Side-chain swaps in a minibinder against a Flaviflexus DUF3263 domain-containing protein

An isoleucine on a helix of the target, a DUF3263 domain-containing protein from Flaviflexus, lay at the centre of the site, surrounded by side chains of a 69-residue helical minibinder. All structures and binding outcomes described here were computed predictions, and none was measured in an assay.

Target sequence, possibly a single domain of the protein: MFPVESKKRELSSEDLAVLELEETWQETYATKVEAIRATFGWSSAKYHIRLNRLLDEAAAIYAKPVTVSRLRRLREARTAERGGAGSDPVG

Starting binder sequence: MRRVTRREYRRIVRQAEREKRRIVRQHVRAEAPGMSPRDARRYARYLSDVLYPMIGDLIADRVREAARQ

This is the structural model for those sequences.
């Protein structure tokens, strides 16, 4: 089934799979690195860059609102844990 | 499965942080040709923050490997 008509208004199947992996990886894999490699063949770096961009997409919120909200909060908590360096261009 | 020592843990953390810095530099070089030094540093900072969860994953994986000795 071809998912996309004319614009990126819905998540690609690949982006949806990223969100699904965030929900399920512990069911099958001992480490997230293994899960990412087995599922996508990607490095962890590529995965996390994609995930970070994806968390800011409206389509991601519509597809998985609970998961995206949780992951956004985790991202914010990590910024606070690191002393605020994450979102602030200073420093 | 044994516990890793504090010395082993610190070594694992240092190695993971070096790997992140290497990956960040590689991405900046690939994505920012022609970028000013100031903008390149800003982008590197952004990537470092985005890749922070990868560090945790790398550390956990290496600790598990070391504990299997």
């Amino acid at each position: 089934m071809f998912p996309v008509e004319s614009k990126k208004r819905e998540l690609s199947s690949e982006d949806l799979a990223v969100l699904e992996l965030e929900e399920t990886w512990q069911e099958t894999y001992a480490t997230k690195v293994e899960a990412i490699r087995a599922t996508f063949g990607w490095s962890s770096a590529k995965y996390h860059i994609r995930l970070n961009r994806l968390l800011d997409e409206a389509a991601a919120i519509y597809a998985k609102p609970v998961t995206v909200s949780r992951l956004r909060r985790l991202r914010e908590a990590r910024t606070a844990e690191r002393g605020g360096a994450g979102s602030d261009p200073v420093g | 499965m044994r516990r890793v020592t504090r010395r082993e843990y610190r070594r694992i953390v240092r190695q993971a942080e070096r790997e992140k810095r290497r990956i960040v530099r590689q991405h900046v070089r690939a994505e920012a040709p022609g970028m000013s030094p100031r903008d390149a540093r800003r982008y590197a900072r952004y990537l470092s923050d985005v890749l922070y969860p990868m560090i945790g994953d790398l550390i956990a994986d290496r600790v598990r490997e070391a504990a299997r000795q």

In the starting model, binder H27 from the first helix and L47, V50 and L51 from the second gathered around that isoleucine, target I49. The second helix also placed Y46 against target N52, D49 against target R82, and D61 against target T31. Each mutant was made from, and compared with, the current lead, initially this design.

The mutant with I to E at position 23 was predicted to bind less tightly than the current lead. Binder I23, on the first helix, had only grazed target A45, and the mutant could not be placed reliably on the target. The swap replaced a hydrocarbon side chain with a charged one, but so marginal a contact did not explain the loss. The lead was unchanged.

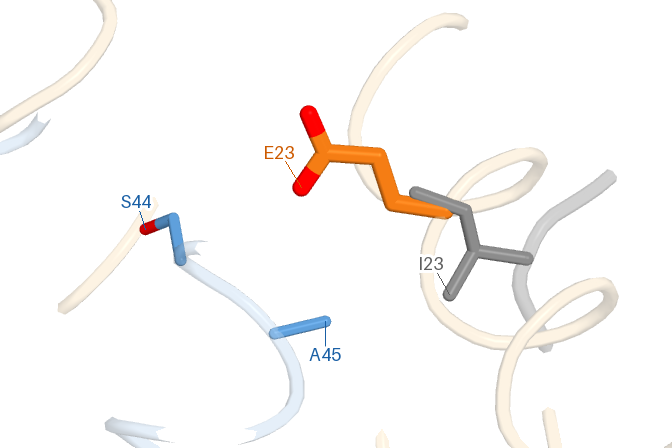
I to E at binder position 23, with the old side chain in gray, the new one in orange, and target S44 and A45 in blue. In every panel, a dashed line is a polar contact in that particular model; the text follows the consensus of the predictions, so the two can differ.

For Y to H at position 46 together with V to W at position 50, the computed verdict was that binding worsened. Binder Y46 had hydrogen-bonded to target N52, while V50 had nestled against target I49 and N52. No dependable arrangement of the mutant complex emerged. Histidine may have been too short to keep the hydrogen bond, or tryptophan too large for the valine's space. Their effects could not be separated, and both were dropped.

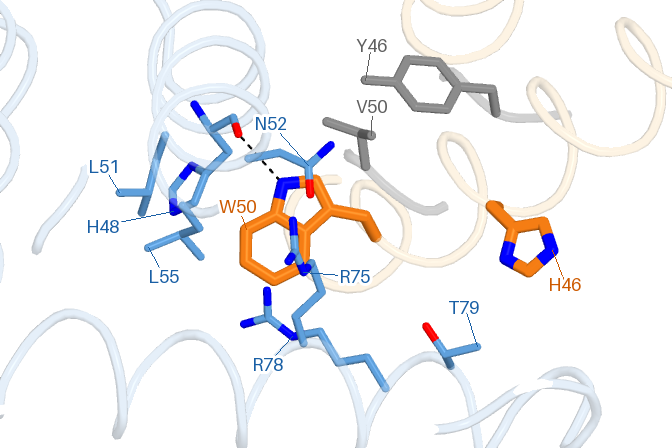
Y to H at binder position 46 and V to W at position 50, with target residues including H48, N52 and R78.

With L to F at position 51, the modelled association was disfavored relative to the current lead. Binder L51 had rested against target A45 and I49, whereas the mutant's position on the target was uncertain. Both side chains are hydrophobic, so shape was the likelier problem: a broad, rigid ring may have fitted poorly against this stretch of target helix. Leucine was retained.

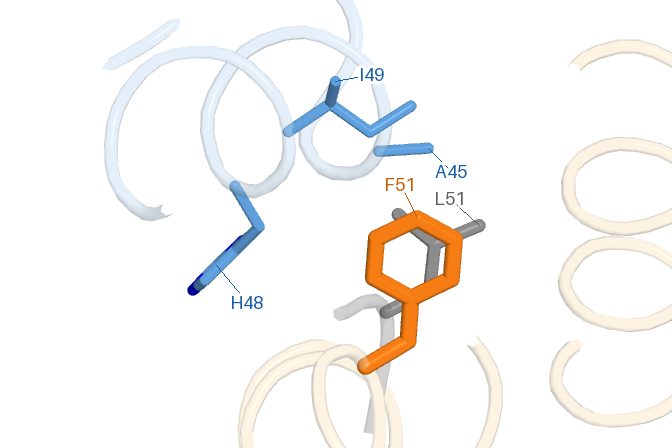
L to F at binder position 51, with target A45, H48 and I49.

The mutant combining R to A at position 45 with L to H at position 47 had a looser predicted grip than the current lead. Binder R45 had merely brushed A85 and G91 near the target's C terminus, and binder L47 had leaned on target I49. The new contacts could not be assigned with confidence. A more polar histidine beside the isoleucine was a plausible cost, although losing the arginine may also have mattered. Neither swap was kept.

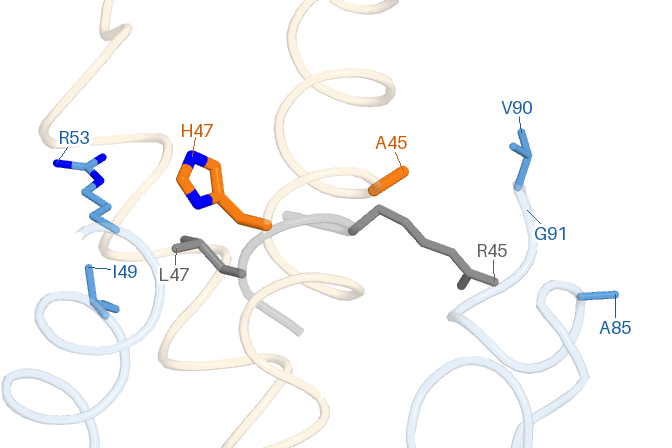
R to A at binder position 45 and L to H at position 47, with target residues including I49, A85 and G91.

Binding was next computed for D to H at position 61, and the result was a large gain over the current lead. Binder D61, late in the second helix, had simply lain against T31 in a target loop. H61 hydrogen-bonded to that threonine and also reached target V33 and E34. Elsewhere, binder D57 gained a hydrogen bond to target H48, and binder R64 settled against target T31. An imidazole ring offers both a flat surface and hydrogen-bonding nitrogens, and in this background it may have helped seat that end of the helix. This mutant became the current lead.

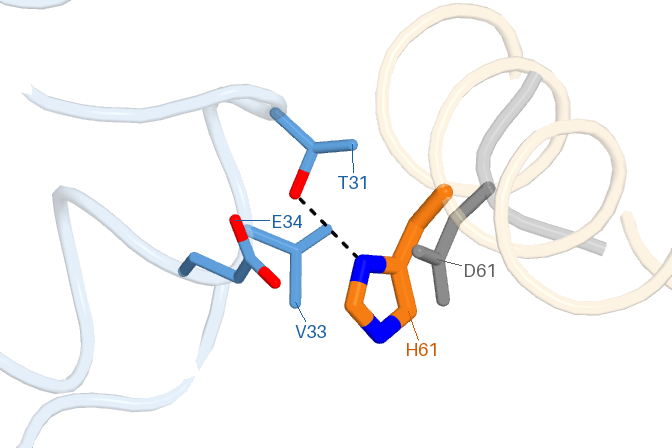
D to H at binder position 61, with target T31, V33 and E34.

With V to D at position 50 and D to F at position 57, the binder was predicted to grip the target far worse. Binder V50 had covered target I49 and N52, and binder D57 had lain along target K32 while hydrogen-bonding to H48. The mutant had no well-defined placement. One swap put a charge where a hydrophobic contact had been, and the other replaced a hydrogen-bonding carboxylate with a bulky nonpolar ring. Either could have caused the loss, and both were discarded.

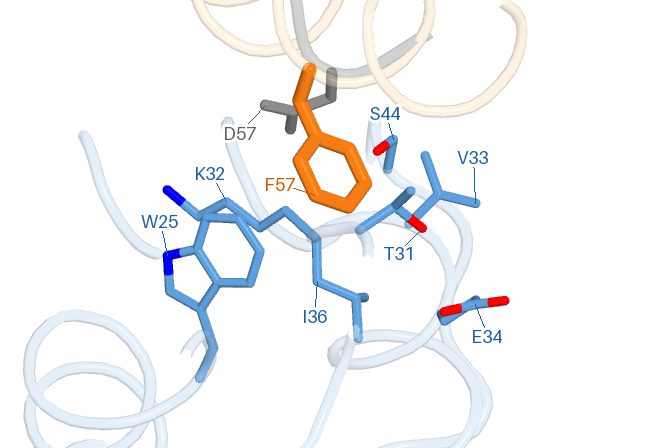
D to F at binder position 57, with the mutant laid onto the earlier design's pose and target residues including K32, V33, I36 and S44.

The mutant with I to E at position 23 and R to H at position 64 was expected, from its model, to bind more tightly than the current lead. Binder E23 sat against target A45, which the isoleucine had scarcely reached, and binder H64 kept the arginine's contacts with target A30 and T31. The glutamate alone had been unfavorable in the starting design, so either its effect depended on the background or the swap at position 64 outweighed it. The contacts did not decide between these readings. Both swaps were carried forward, giving a current lead with E23, H61 and H64.

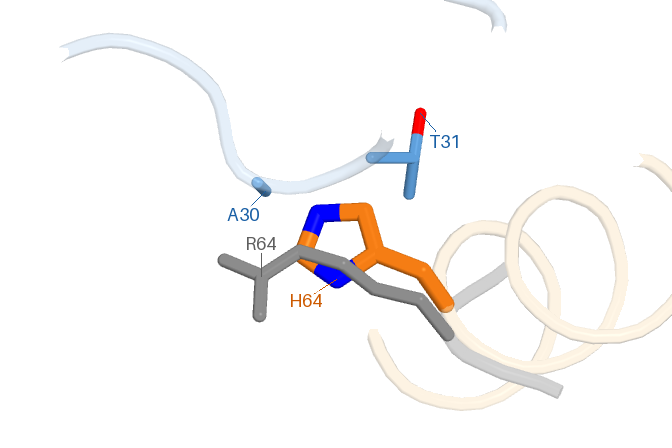
R to H at binder position 64, with target A30 and T31.

For H to D at position 61, the computed verdict was that binding held steady. The restored aspartate hydrogen-bonded to target T31 and lay against T31 and V33, just as the histidine did in the current lead. A swap that had brought a large predicted gain could thus be undone at no evident cost. Possibly, with binder E23 and H64 present, this end of the helix no longer needed H61 to seat it. The lead kept H61.

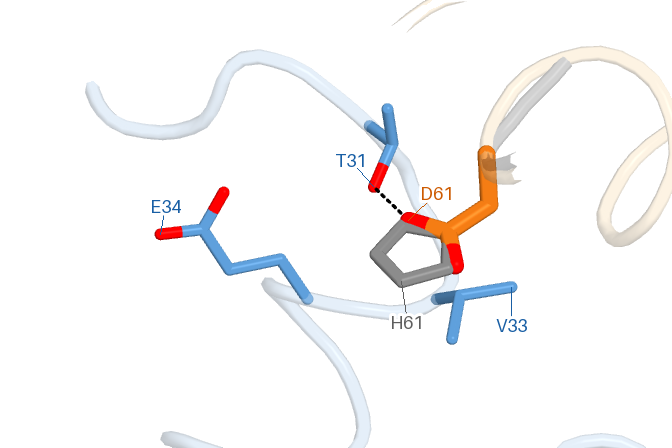
H to D at binder position 61, with target T31, V33 and E34.

For the binder carrying M to R at position 54, the predicted association was disfavored relative to the current lead. Binder M54 had lain across the small target residues S44 and A45. The arginine instead met target R78, bringing like charges together. The binder shifted, and its V50, Y52 and P53 lost their respective contacts with target I49, R78 and H48. A charged side chain was probably a poor substitute in the methionine's close-fitting spot, and the swap was rejected.

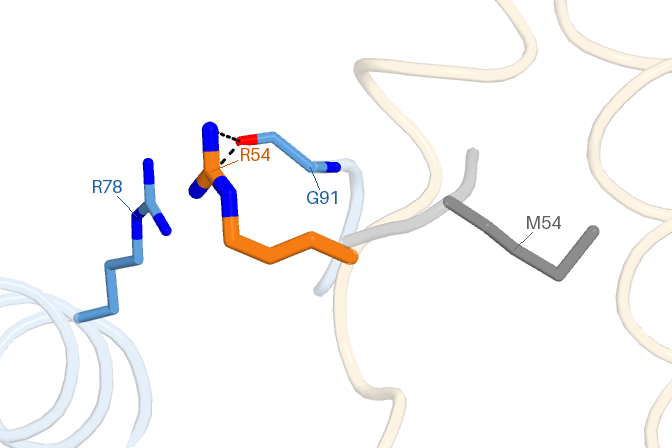
M to R at binder position 54, with the old binder laid onto the new pose and target R78 and G91 drawn.

Modelling of L to M at position 51 gave parity in binding with the current lead. Methionine made the same contacts as leucine, with target A45 and I49. Being flexible, nonpolar and similar in volume, it could presumably adapt to a surface that had not suited phenylalanine. With no advantage to the swap, L51 stayed.

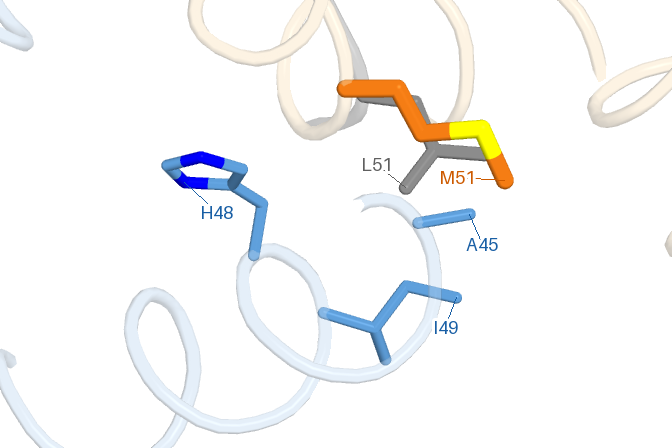
L to M at binder position 51, with target A45, H48 and I49.

After H to F at position 61, the predicted grip was no tighter or looser than before. Phenylalanine gave up the hydrogen bond to target T31 but spread over T31, V33 and E34. That bond therefore seemed dispensable, at least when a ring covered the patch. What histidine, aspartate and phenylalanine shared in this background was contact with both T31 and V33 of the target. The lead was unchanged.

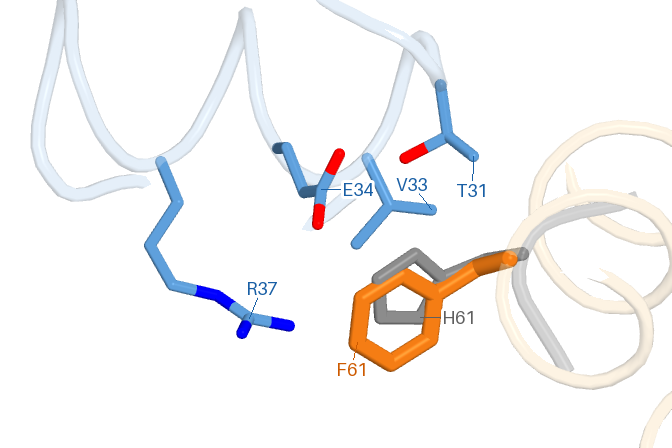
H to F at binder position 61, with target T31, V33, E34 and R37.

With L to K at position 51 and M to F at position 54, the modelled binder gripped the target worse. Lysine lost the leucine's hold on target A45 and I49 and found no lasting partner, while phenylalanine kept target S44 and A45 and added H48. The binder moved, and its E23 left target A45 to form a salt bridge with R37, touch S43 and hydrogen-bond to the backbone of S44. Meanwhile, binder Y46 lost its hydrogen bond to target N52, and binder V50 parted from target I49. A charge in the hydrophobic patch was a likely cause, though the phenylalanine may have contributed. Despite the new polar contacts, neither swap was adopted.

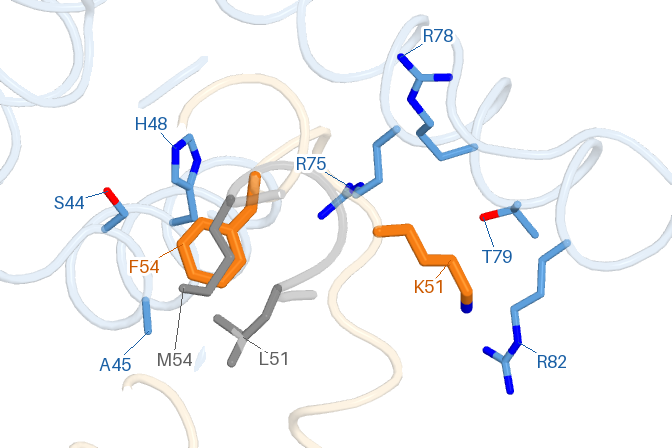
L to K at binder position 51 and M to F at position 54, with target residues including S44, A45, H48 and R78.

The mutant with E to I at position 23 and S to Q at position 48 was predicted to bind less tightly than the current lead. Isoleucine again only skimmed target A45, and glutamine lost the serine's faint contact with target R82. Target H48 now touched binder M54 in place of P53. The result was consistent with E23 being useful in this background, but the accompanying swap prevented a firm assignment. The lead kept E23 and S48.

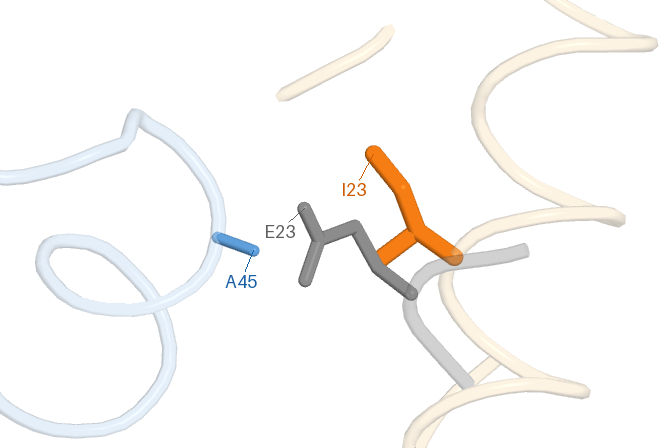
E to I at binder position 23, with target A45.

For D to N at position 49, the verdict was steady predicted binding. The salt bridge from binder D49 to target R82 became a hydrogen bond from the similarly sized, neutral amide. This suggested that a polar partner for the arginine sufficed without a full negative charge. D49 was retained.

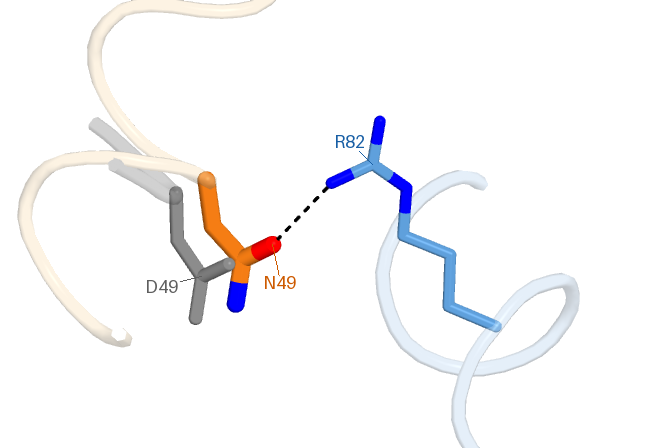
D to N at binder position 49, with target R82.

For the binder carrying H to M at position 27, the computed association was on par with the current lead. Both side chains reached from the first helix to target I49. The contact apparently depended on supplying some surface to the isoleucine more than on the chemistry of the imidazole. The swap was not carried forward.

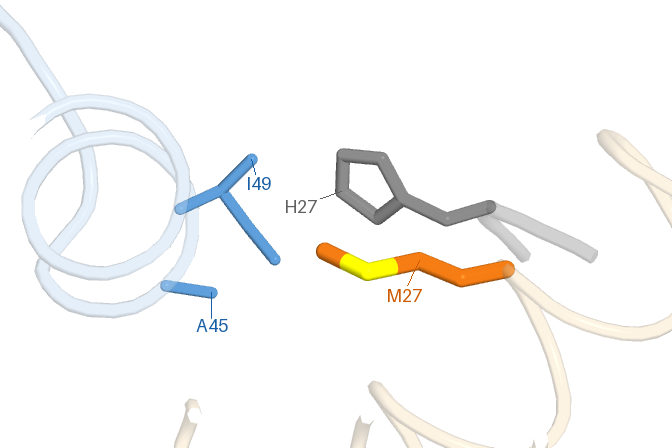
H to M at binder position 27, with target A45 and I49.

When binding was modelled for L to V at position 58, the result was parity with the current lead. Leucine and the shorter valine each made only glancing contact with target V33, so there was probably little interface to lose by trimming this side chain. L58 remained in the lead.

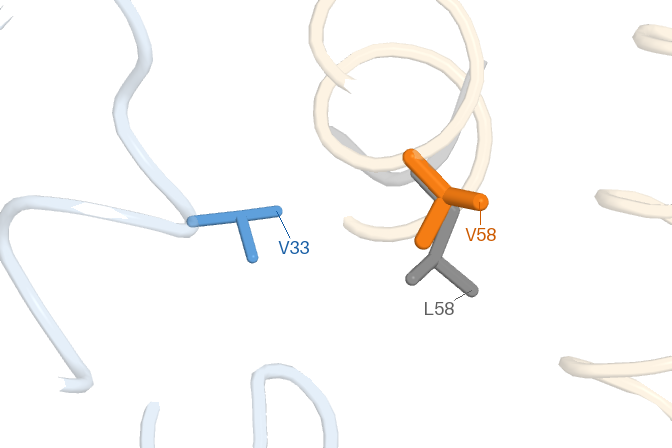
L to V at binder position 58, with target V33.

Following E to K at position 65, the predicted grip was neither tighter nor looser. This position, near the end of the binder's second helix, had no persistent contact with the target before or after, which probably explained why reversing its charge made little difference. The lead kept E65.

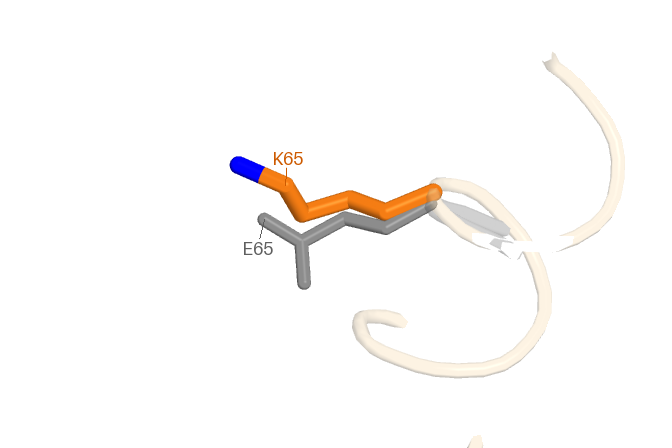
E to K at binder position 65, with no target residue close enough to be drawn.

The best design overall carried I to E at position 23, D to H at position 61 and R to H at position 64. It was predicted to bind far better than the starting design, and its interface was modelled with confidence.

Final binder sequence: MRRVTRREYRRIVRQAEREKRREVRQHVRAEAPGMSPRDARRYARYLSDVLYPMIGDLIAHRVHEAARQ

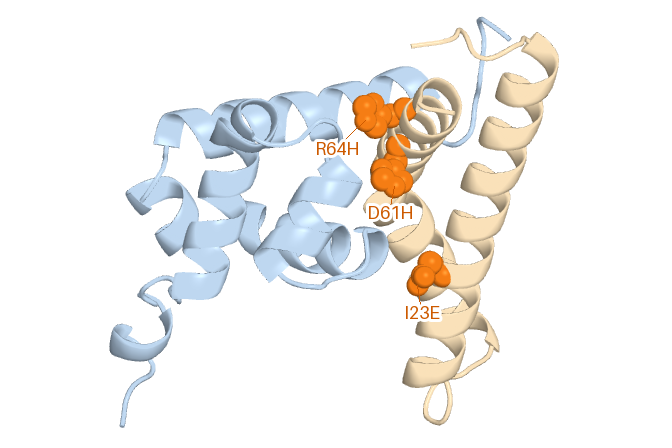
The whole final complex, with the target in pale blue, the binder in pale orange and the side chains that differ from the start as orange spheres.

Taken together, the predictions favored a binder that laid medium-sized nonpolar side chains along the target helix bearing S44, A45 and I49. Binder L47, V50, L51 and M54 formed this centre, with leucine or methionine serving at position 51 and histidine or methionine at nearby position 27. Around it, the favored designs kept hydrogen bonds from binder Y46 to target N52 and from binder D57 to target H48, though neither binder residue was swapped alone. Target R82 accepted aspartate or asparagine at binder position 49. Binder Y52 and P53 lay against target R78 and were never varied.

The predictions also favored close contact between binder positions 61 and 64 and the target patch of A30, T31 and V33. Histidine at position 61 helped greatly in the starting background, whereas aspartate or phenylalanine served equally once E23 and H64 were present, and those two were supported only as a pair. Binder positions 58 and 65 tolerated the swaps tried. The models argued against phenylalanine at position 51 and arginine at position 54 and, less certainly because the swaps came in pairs, against charge or great bulk at position 50, polar side chains at positions 47 and 51, and loss of the hydrogen bonds at positions 46 and 57.